Client: What surface of deoxyribose-phosphate aldolase does this nanobody cover?

The target: MYQAKDLAQFIDHTLLKPDAVSSEIVKICAEAKEYHFKSVCVNPCYTKLVAKELAGTEVNTCCVISFPFGSEPSSVKAEAAKQAKLDGADEIDMVINVGKVKEHDYAYVEADIASVVEAAKDAKIKVILETCYLTDEEIVEACKAAKAAKAAFVKTSTGYGKGGATVEAVKLMRETVGPDMGVKASGGIRSYEQAVKMIEAGANRIGASSGIKIVSGN

The starting nanobody: EVQLVESGGGLVQPGGSLRLSCAASGFPVLFYVMHWVRQAPGKGLEWIGRINQGGLTDYAPSLKSLVTISRDNSKNTLYLQMNSLRAEDTATYYCVRSGDPDGGDTMAHWGQGTTVTVSS

Predicted complex (target, then binder):
């Protein structure tokens, strides 16, 4: 069994419910500092608050953009990314345009991601594929588009789709993007055992709201 | 505390094979990008290859057909299999861990090394 501290550096400690209030955000920042989680991941209206709460620590500030549907025009996504960086985000999780992936318009998909990467050059962009809606071919092509656009990570799930991370999807994503690009598993990861299985499949980041339970071995 | 202990070095004849081991403690090898690096006498460091969390390996082009990196997560041990050894493979071989799970700070923690001598 791996120790709690060993898993903590995989955890993006997440609160993305639509009714989240600032006192809850402050609480998850305190938890991330106590447990040494990799980041805190929040809705974009809380990016500045998180950056302030985490200032001077090694815990990264992360927010989402175009979440959870990924359907906004690319110029709107790019502006959201720019604002998130100005607010202090170190990492930004964007949602891919799932409809364009289903249409196999991978040129659009690549350009959409590239506009976000360019708008927030110094932040790590993580691209949520929403793998539960995609075929294996579509996962592969979306990963290739994200890599070509110079995103830092591909990520499985918003947590709001019809399904979350699977071992099979994570393995396919890792095989596609190669050894250097990040792979984040998210959606439905609530236990130590589930997190370790995703790491074994190739994830090097875990998105979870249950981070404390995960690192406690439950 | 992070510790890496290499073993399995020694004298081997040209054309032979050898498997080096790296026993890790203080962290799970599964969780980090792990590397093998070597240094021939009087030479600089030469990167051999790496293995990441999903078991995906990557090697120096000149060594790609000659080496295999693997690990055993249950034993917390990294391996380097070397085949068709030549005199130029004489070196001290180091096991190296990255600084974080993302692979940053690629040469953060080093073992003491194990010496391989390829000689008749």
């Amino acid at each position: 069994m791996y120790q709690a501290k060993d898993l903590a550096q995989f955890i993006d400690h997440t609160l993305l419910k639509p009714d989240a209030v600032s006192s809850e955000i402050v609480k998850i920042c305190a938890e991330a500092k106590e447990y040494h989680f990799k980041s805190v991941c929040v809705n974009p209206c809380y990016t500045k608050l998180v950056a302030k709460e985490l200032a001077g620590t090694e815990v990264n500030t992360c927010c989402v953009i175009s979440f959870p549907f990924g359907s906004e025009p690319s110029s709107v996504k790019a502006e959201a990314a720019k604002q998130a960086k100005l607010d202090g985000a170190d990492e930004i999780d964007m949602v891919i345009n799932v409809g364009k992936v289903k249409e196999h318009d991978y040129a659009y998909v690549e350009a959409d991601i590239a506009s976000v990467v360019e708008a927030a050059k110094d932040a790590k962009i993580k691209v949520i594929l929403e793998t539960c809606y995609l075929t294996d071919e579509e996962i592969v092509e979306a990963c290739k588009a994200a890599k070509a656009a110079k995103a830092a990570f591909v990520k499985t799930s918003t947590g709001y789709g019809k399904g979350g991370a699977t071992v099979e999807a994570v393995k396919l994503m890792r095989e596609t993007v190669g050894p250097d690009m990040g792979v984040k598993a998210s959606g439905g990861i609530r236990s130590y055992e589930q997190a370790v299985k995703m790491i074994e499949a190739g994830a090097n980041r875990i998105g979870a709201s249950s981070g404390i339970k995960i690192v406690s071995g439950n | 505390e992070v510790q890496l202990v290499e073993s399995g070095g020694g004298l081997v004849q040209p054309g032979g094979s050898l498997r080096l081991s790296c026993a890790a403690s203080g962290f799970p090898v599964l969780f980090y990008v792990m590397h093998w690096v070597r240094q021939a006498p009087g030479k600089g460091l030469e990167w051999i290859g790496r293995i990441n969390q999903g078991g995906l390996t990557d090697y120096a082009p000149s060594l790609k057909s000659l080496v295999t990196i693997s690990r055993d997560n249950s034993k917390n041990t990294l391996y380097l299999q070397m085949n068709s050894l030549r005199a130029e493979d004489t070196a001290t071989y180091y096991c190296v861990r990255s600084g974080d799970p993302d692979g940053g700070d690629t040469m953060a923690h080093w073992g003491q090394g194990t010496t391989v001598t390829v000689s008749s």

Consultant: It covers a helical patch around target D6, F10 and I199, and a loop bearing P179 and D180. Numbering is sequential along each chain, with no antibody scheme. Every structure and binding effect here is computed, not measured.

Client: Take P to F at position 28, where the binder's CDR1 proline rests against target Y2 and D6.

Consultant: That mutant greatly underperforms the starting design in silico. No reliable binding arrangement emerges, so contacts cannot explain why.

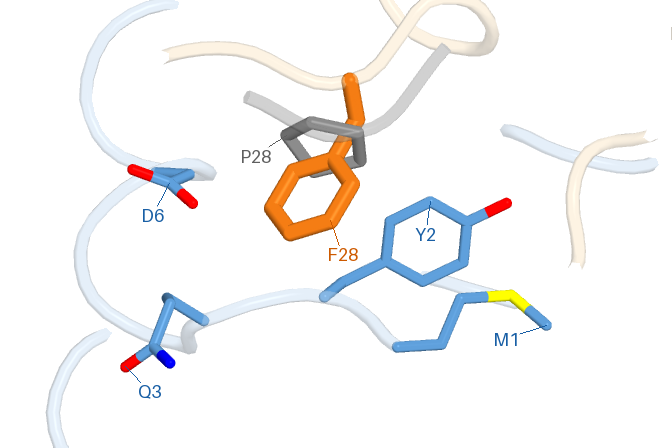
P to F at position 28 near target M1, Y2, Q3 and D6, with the old side chain gray, the new orange and target residues blue. Dashes in these pictures mark polar contacts in a single prediction; the text follows the consensus of the predictions, so the two can differ.

Client: And D to N at position 105, a CDR3 residue with no lasting target contact?

Consultant: It outperforms the start in silico and becomes the current lead. Asparagine finds no steady partner either, so removing a negative charge may help indirectly.

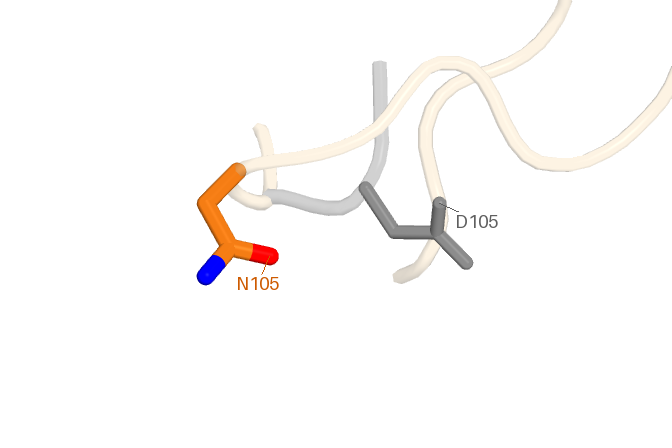
D to N at position 105, with no target residue close enough to draw.

Client: On that background, what about P to F at position 28? The proline still meets target Y2 and D6.

Consultant: In silico, it underperforms the current lead. Phenylalanine lies against target M1 and Y2, and binder Y32 loses its hydrogen bond to target Q9. The larger ring may displace CDR1.

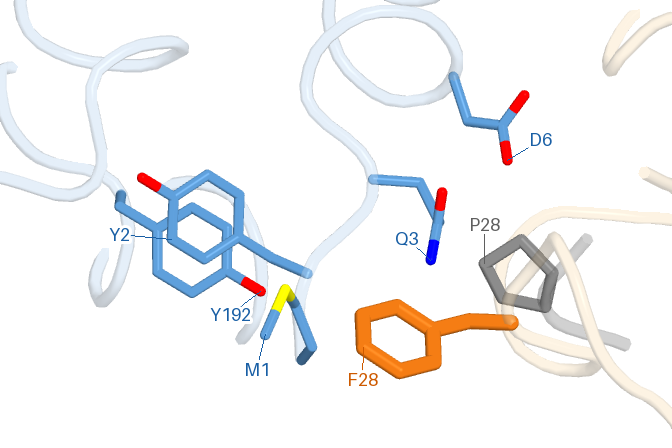
P to F at position 28, beside target M1, Y2, Q3, D6 and Y192.

Client: How about D to S at position 102? The aspartate forms salt bridges with target K38, K124 and R205, though it sits near the like-charged E91.

Consultant: This substitution underperforms in silico. Serine makes a backbone hydrogen bond to target N204, but the salt bridges go, as do hydrogen bonds from binder Y32 and P101 to target Q9 and N204. Those losses probably outweigh the gain.

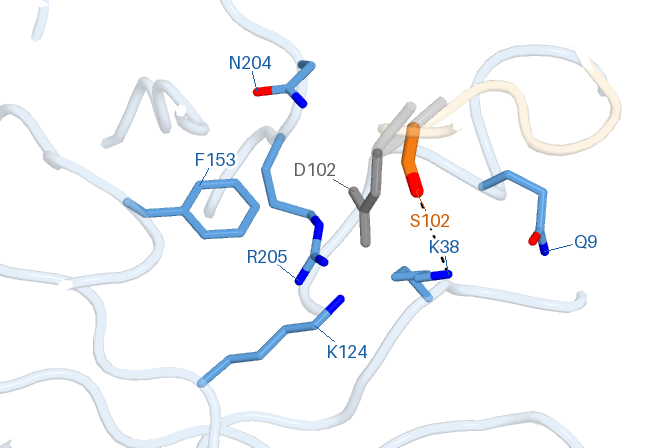
D to S at position 102, among target Q9, K38, K124, F153, N204 and R205.

Client: What does G to K at position 99 do? The glycine has no persistent target contact.

Consultant: The mutant outperforms in silico and is now the current lead. Lysine has no persistent contact either. As at position 105, net charge becomes more positive, a possible but untested explanation.

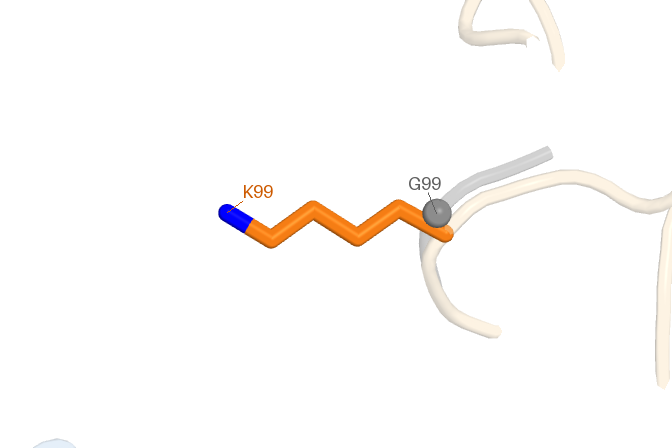
G to K at position 99, with no target residue within drawing range.

Client: With that lysine present, how does P to F at position 28 fare? Proline again touches target Y2 and D6.

Consultant: It underperforms the current lead in silico. The ring meets target Y2 and Q3 but leaves D6, which may be a poor exchange in this background.

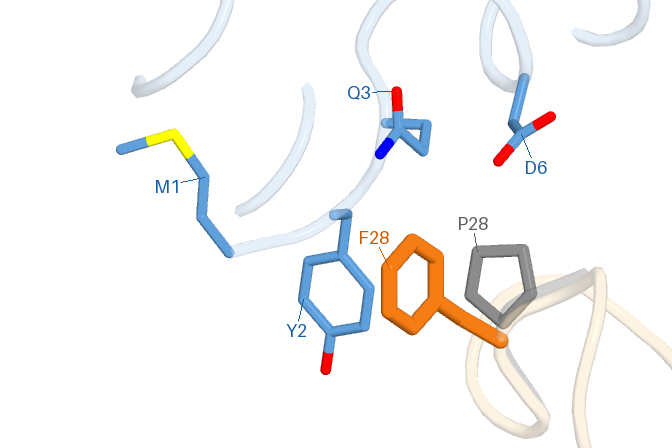
P to F at position 28, alongside target M1, Y2, Q3 and D6.

Client: Consider G to L at position 26, R to G at position 50 and D to P at position 100. The glycine grazes target D6, the arginine contacts target P179 and pairs with D180, and the aspartate pairs with target K38.

Consultant: Together they underperform badly in silico, and no trustworthy pose results. Removing two salt bridges is a plausible cause, but the blame cannot be divided.

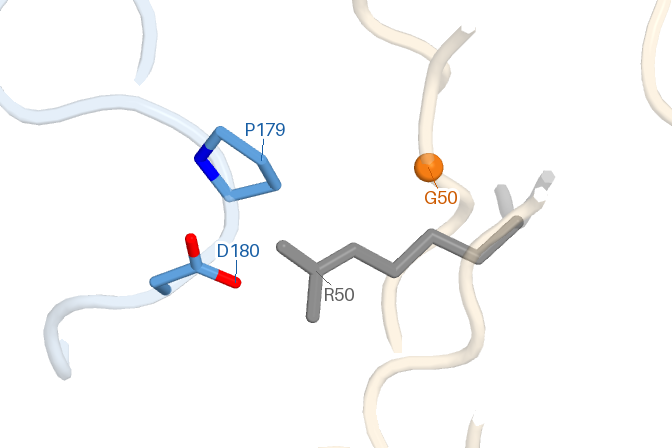
R to G at position 50, by target P179 and D180.

Client: And G to P at position 104, where glycine holds no steady contact?

Consultant: That underperforms by a wide margin in silico. Proline only brushes target D180. CDR3 may need a backbone shape that glycine allows and proline's ring forbids.

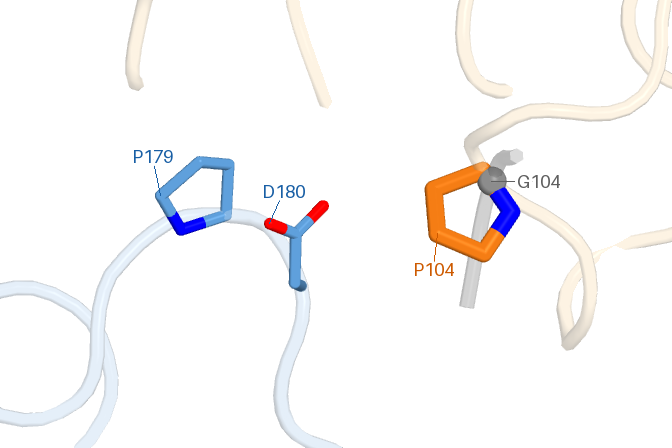
G to P at position 104, near target P179 and D180.

Client: What about N to I at position 52? This CDR2 asparagine just skims target R174, G178 and P179.

Consultant: Isoleucine outperforms in silico and joins the current lead. It settles against target R174 and P179, whose hydrocarbon portions probably suit a nonpolar neighbor. Binder Q53 gains contact with target G202 and N204, while binder P101 loses its backbone hydrogen bond to N204.

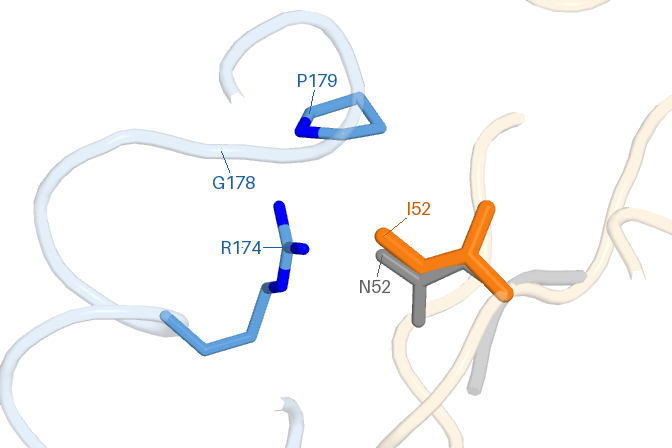
N to I at position 52, facing target R174, G178 and P179.

Client: Then L to I at position 30, where leucine leans on target I199 and E200?

Consultant: It ties in silico, so leucine stays. Isoleucine touches target Y2 instead, suggesting some latitude in this position's partners.

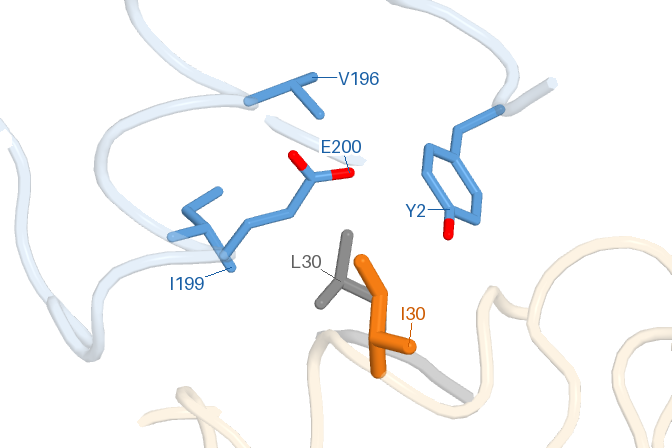
L to I at position 30, with target Y2, V196, I199 and E200.

Client: Now combine P to F at position 28, Y to F at position 32 and D to S at position 102. Proline touches target D6, tyrosine hydrogen-bonds to target Q9, and aspartate pairs with target K38 and R205.

Consultant: The combination outperforms in silico, and all three enter the current lead. Binder F28 meets target Q3, binder F32 meets target D6, and binder S102 touches target F10 and makes a backbone hydrogen bond to N204. Binder F31, Q53 and P101 gain target Q3, F10 and D6 respectively, though the latter two release N204 and F10. The substitutions at 28 and 102 underperform alone in earlier backgrounds, so their effects appear to depend on context. No single one can take the credit.

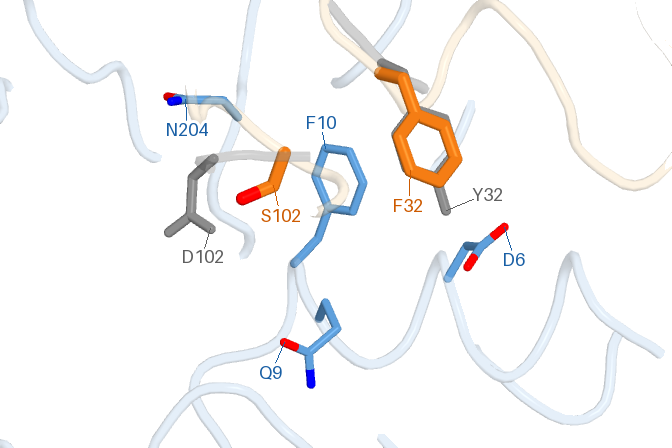
D to S at position 102 and Y to F at position 32 near target D6, Q9, F10 and N204, with the old binder overlaid on the new pose.

Client: How about I to L at position 52, where isoleucine contacts target R174 and P179?

Consultant: Leucine underperforms in silico. It keeps both partners, but binder Q53 loses target G202 and A203. Isoleucine's branching near the backbone may help position that neighbor.

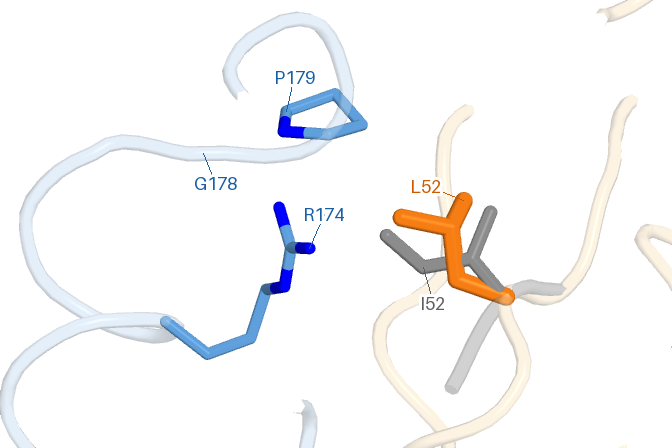
I to L at position 52, beside target R174, G178 and P179.

Client: Take F to M at position 28, L to G at position 30 and F to T at position 31. On the target, the first touches Q3, the second I199 and E200, and the third Q3, D6, L7, F10 and I199.

Consultant: In silico, this mutant underperforms severely. Methionine keeps target Q3, glycine scarcely reaches I199, and threonine retains only F10 and I199. CDR2 and CDR3 contacts also shift. Lost hydrophobic bulk is the likely cause, though no substitution is isolated.

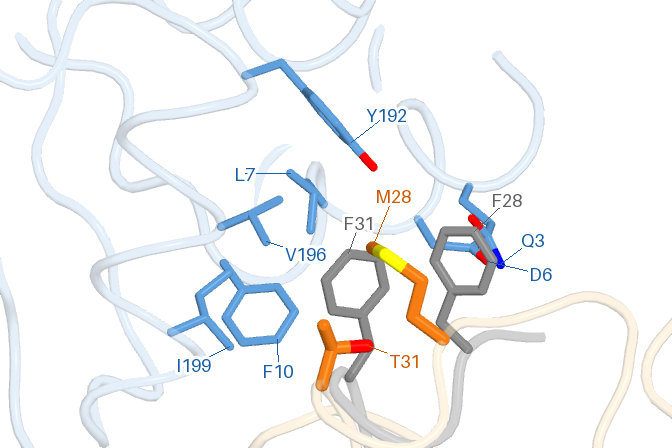
F to T at position 31 and F to M at position 28, near target Q3, D6, L7, F10 and I199.

Client: And F to S at position 32, whose ring lies against target D6?

Consultant: It underperforms the current lead in silico. Serine holds no steady contact, and binder F31, R50 and P101 lose target Q3, P179 and D6 respectively. Binder D100 gains a salt bridge to target K38, but binder D58 nears the like-charged target D180. The ring may brace the wider interface.

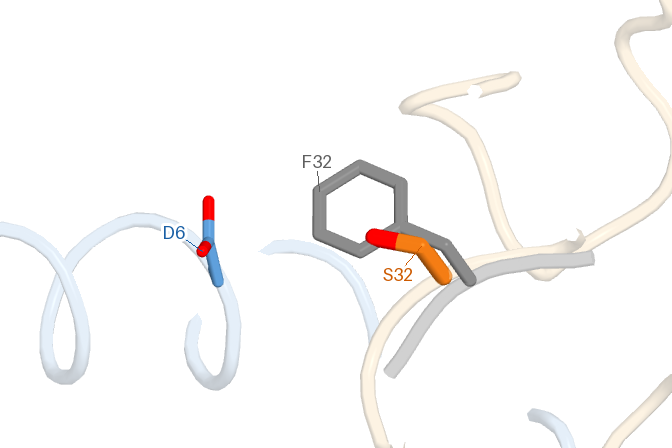
F to S at position 32, next to target D6.

Client: What of F to I at position 28, S to D at position 102 and G to S at position 103? Phenylalanine touches target Q3, serine engages target F10 and N204, and glycine grazes that same N204.

Consultant: The mutant matches the current lead in silico and is not kept. Isoleucine contacts target Y2, Q3 and D6, while the new serine has no steady partner. Aspartate pairs with target K38, K124 and R205 but approaches E91. Gains and losses may cancel.

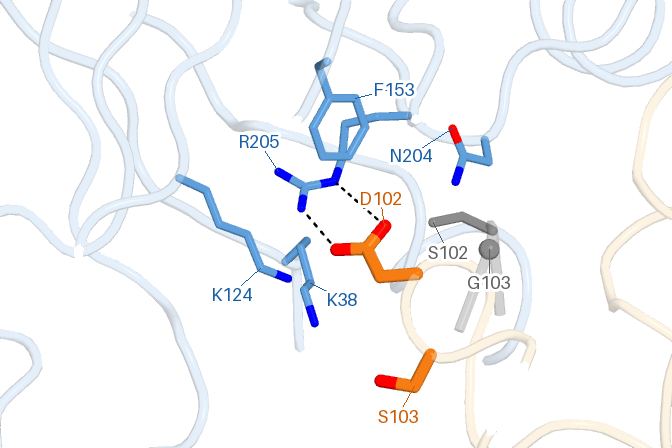
S to D at position 102 and G to S at position 103 near target K38, K124, F153, N204 and R205, with the old binder overlaid on the new pose.

Client: How does G to E at position 54 fare? Glycine lightly touches target I199 through G202.

Consultant: It underperforms heavily in silico. Glutamate finds no stable partner, and binder Q53 loses its packing against target F10, I199 and G202, gaining only a hydrogen bond to the G202 backbone. There is probably little room for a long, charged side chain.

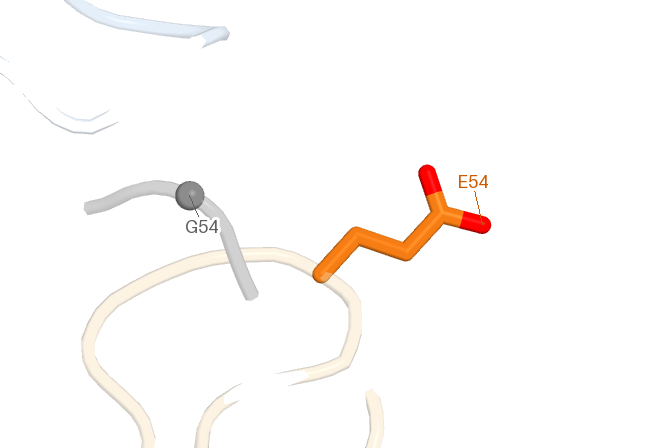
G to E at position 54, with the old binder overlaid on the new pose and no target residue near enough to draw.

Client: Consider I to N at position 52, Q to Y at position 53 and L to W at position 56. On the target, isoleucine meets R174 and P179, glutamine meets F10, I199, G202 and A203, and leucine meets G178 and P179.

Consultant: These greatly underperform in silico. Tyrosine contacts target F10, G202 and N204, but asparagine merely skims P179, and tryptophan skims R174 and E175. Binder R50 and D58 also leave target P179, so uncovering that proline may explain the combined result.

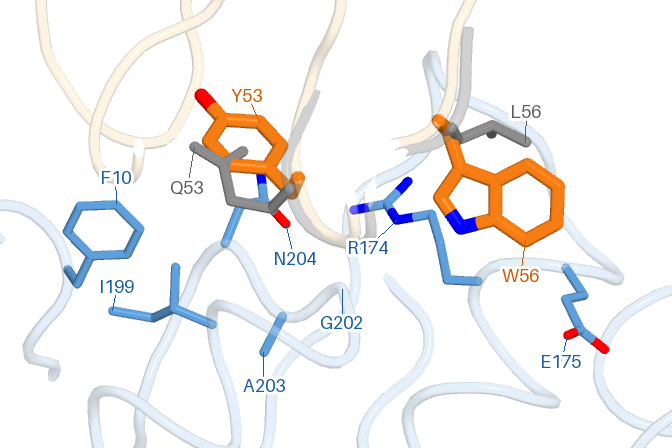
Q to Y at position 53 and L to W at position 56, near target F10, R174, E175, I199 and G202 through N204.

Client: Which design is best overall?

Consultant: The one carrying F28, F32, I52, K99, S102 and N105. It far outperforms the start in silico, with a confidently predicted interface.

Its sequence: EVQLVESGGGLVQPGGSLRLSCAASGFFVLFFVMHWVRQAPGKGLEWIGRIIQGGLTDYAPSLKSLVTISRDNSKNTLYLQMNSLRAEDTATYYCVRSKDPSGGNTMAHWGQGTTVTVSS

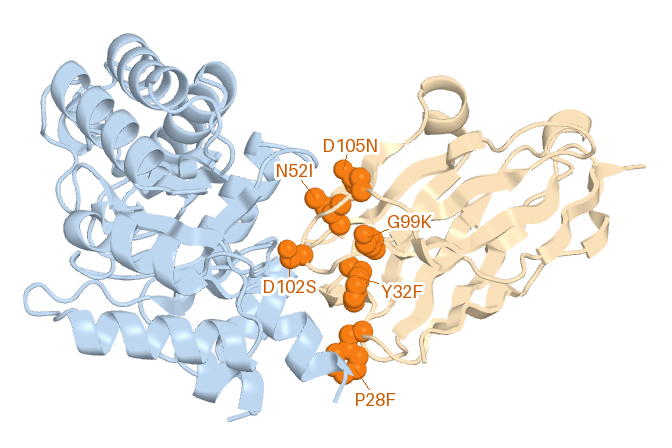
The final complex, with the target pale blue, the binder pale orange and side chains that differ from the start as orange spheres.

Client: So what does this target want from a binder?

Consultant: The predictions favor nonpolar cover for its helices: aromatic rings at binder positions 31 and 32, and leucine or isoleucine at 30. Around target P179, they favor binder I52 and L56, with R50 pairing with target D180. Binder Q53 spans target F10 and G202, and binder P101 meets target D6 and Q9. Binder F28 and S102 are favored only in combination with F32, while K99 and N105 help without steady contact.

They disfavor glutamate at binder position 54, proline at 104, leucine at 52 and serine at 32, along with combinations that strip bulk from CDR1 or pull CDR2 away from target P179.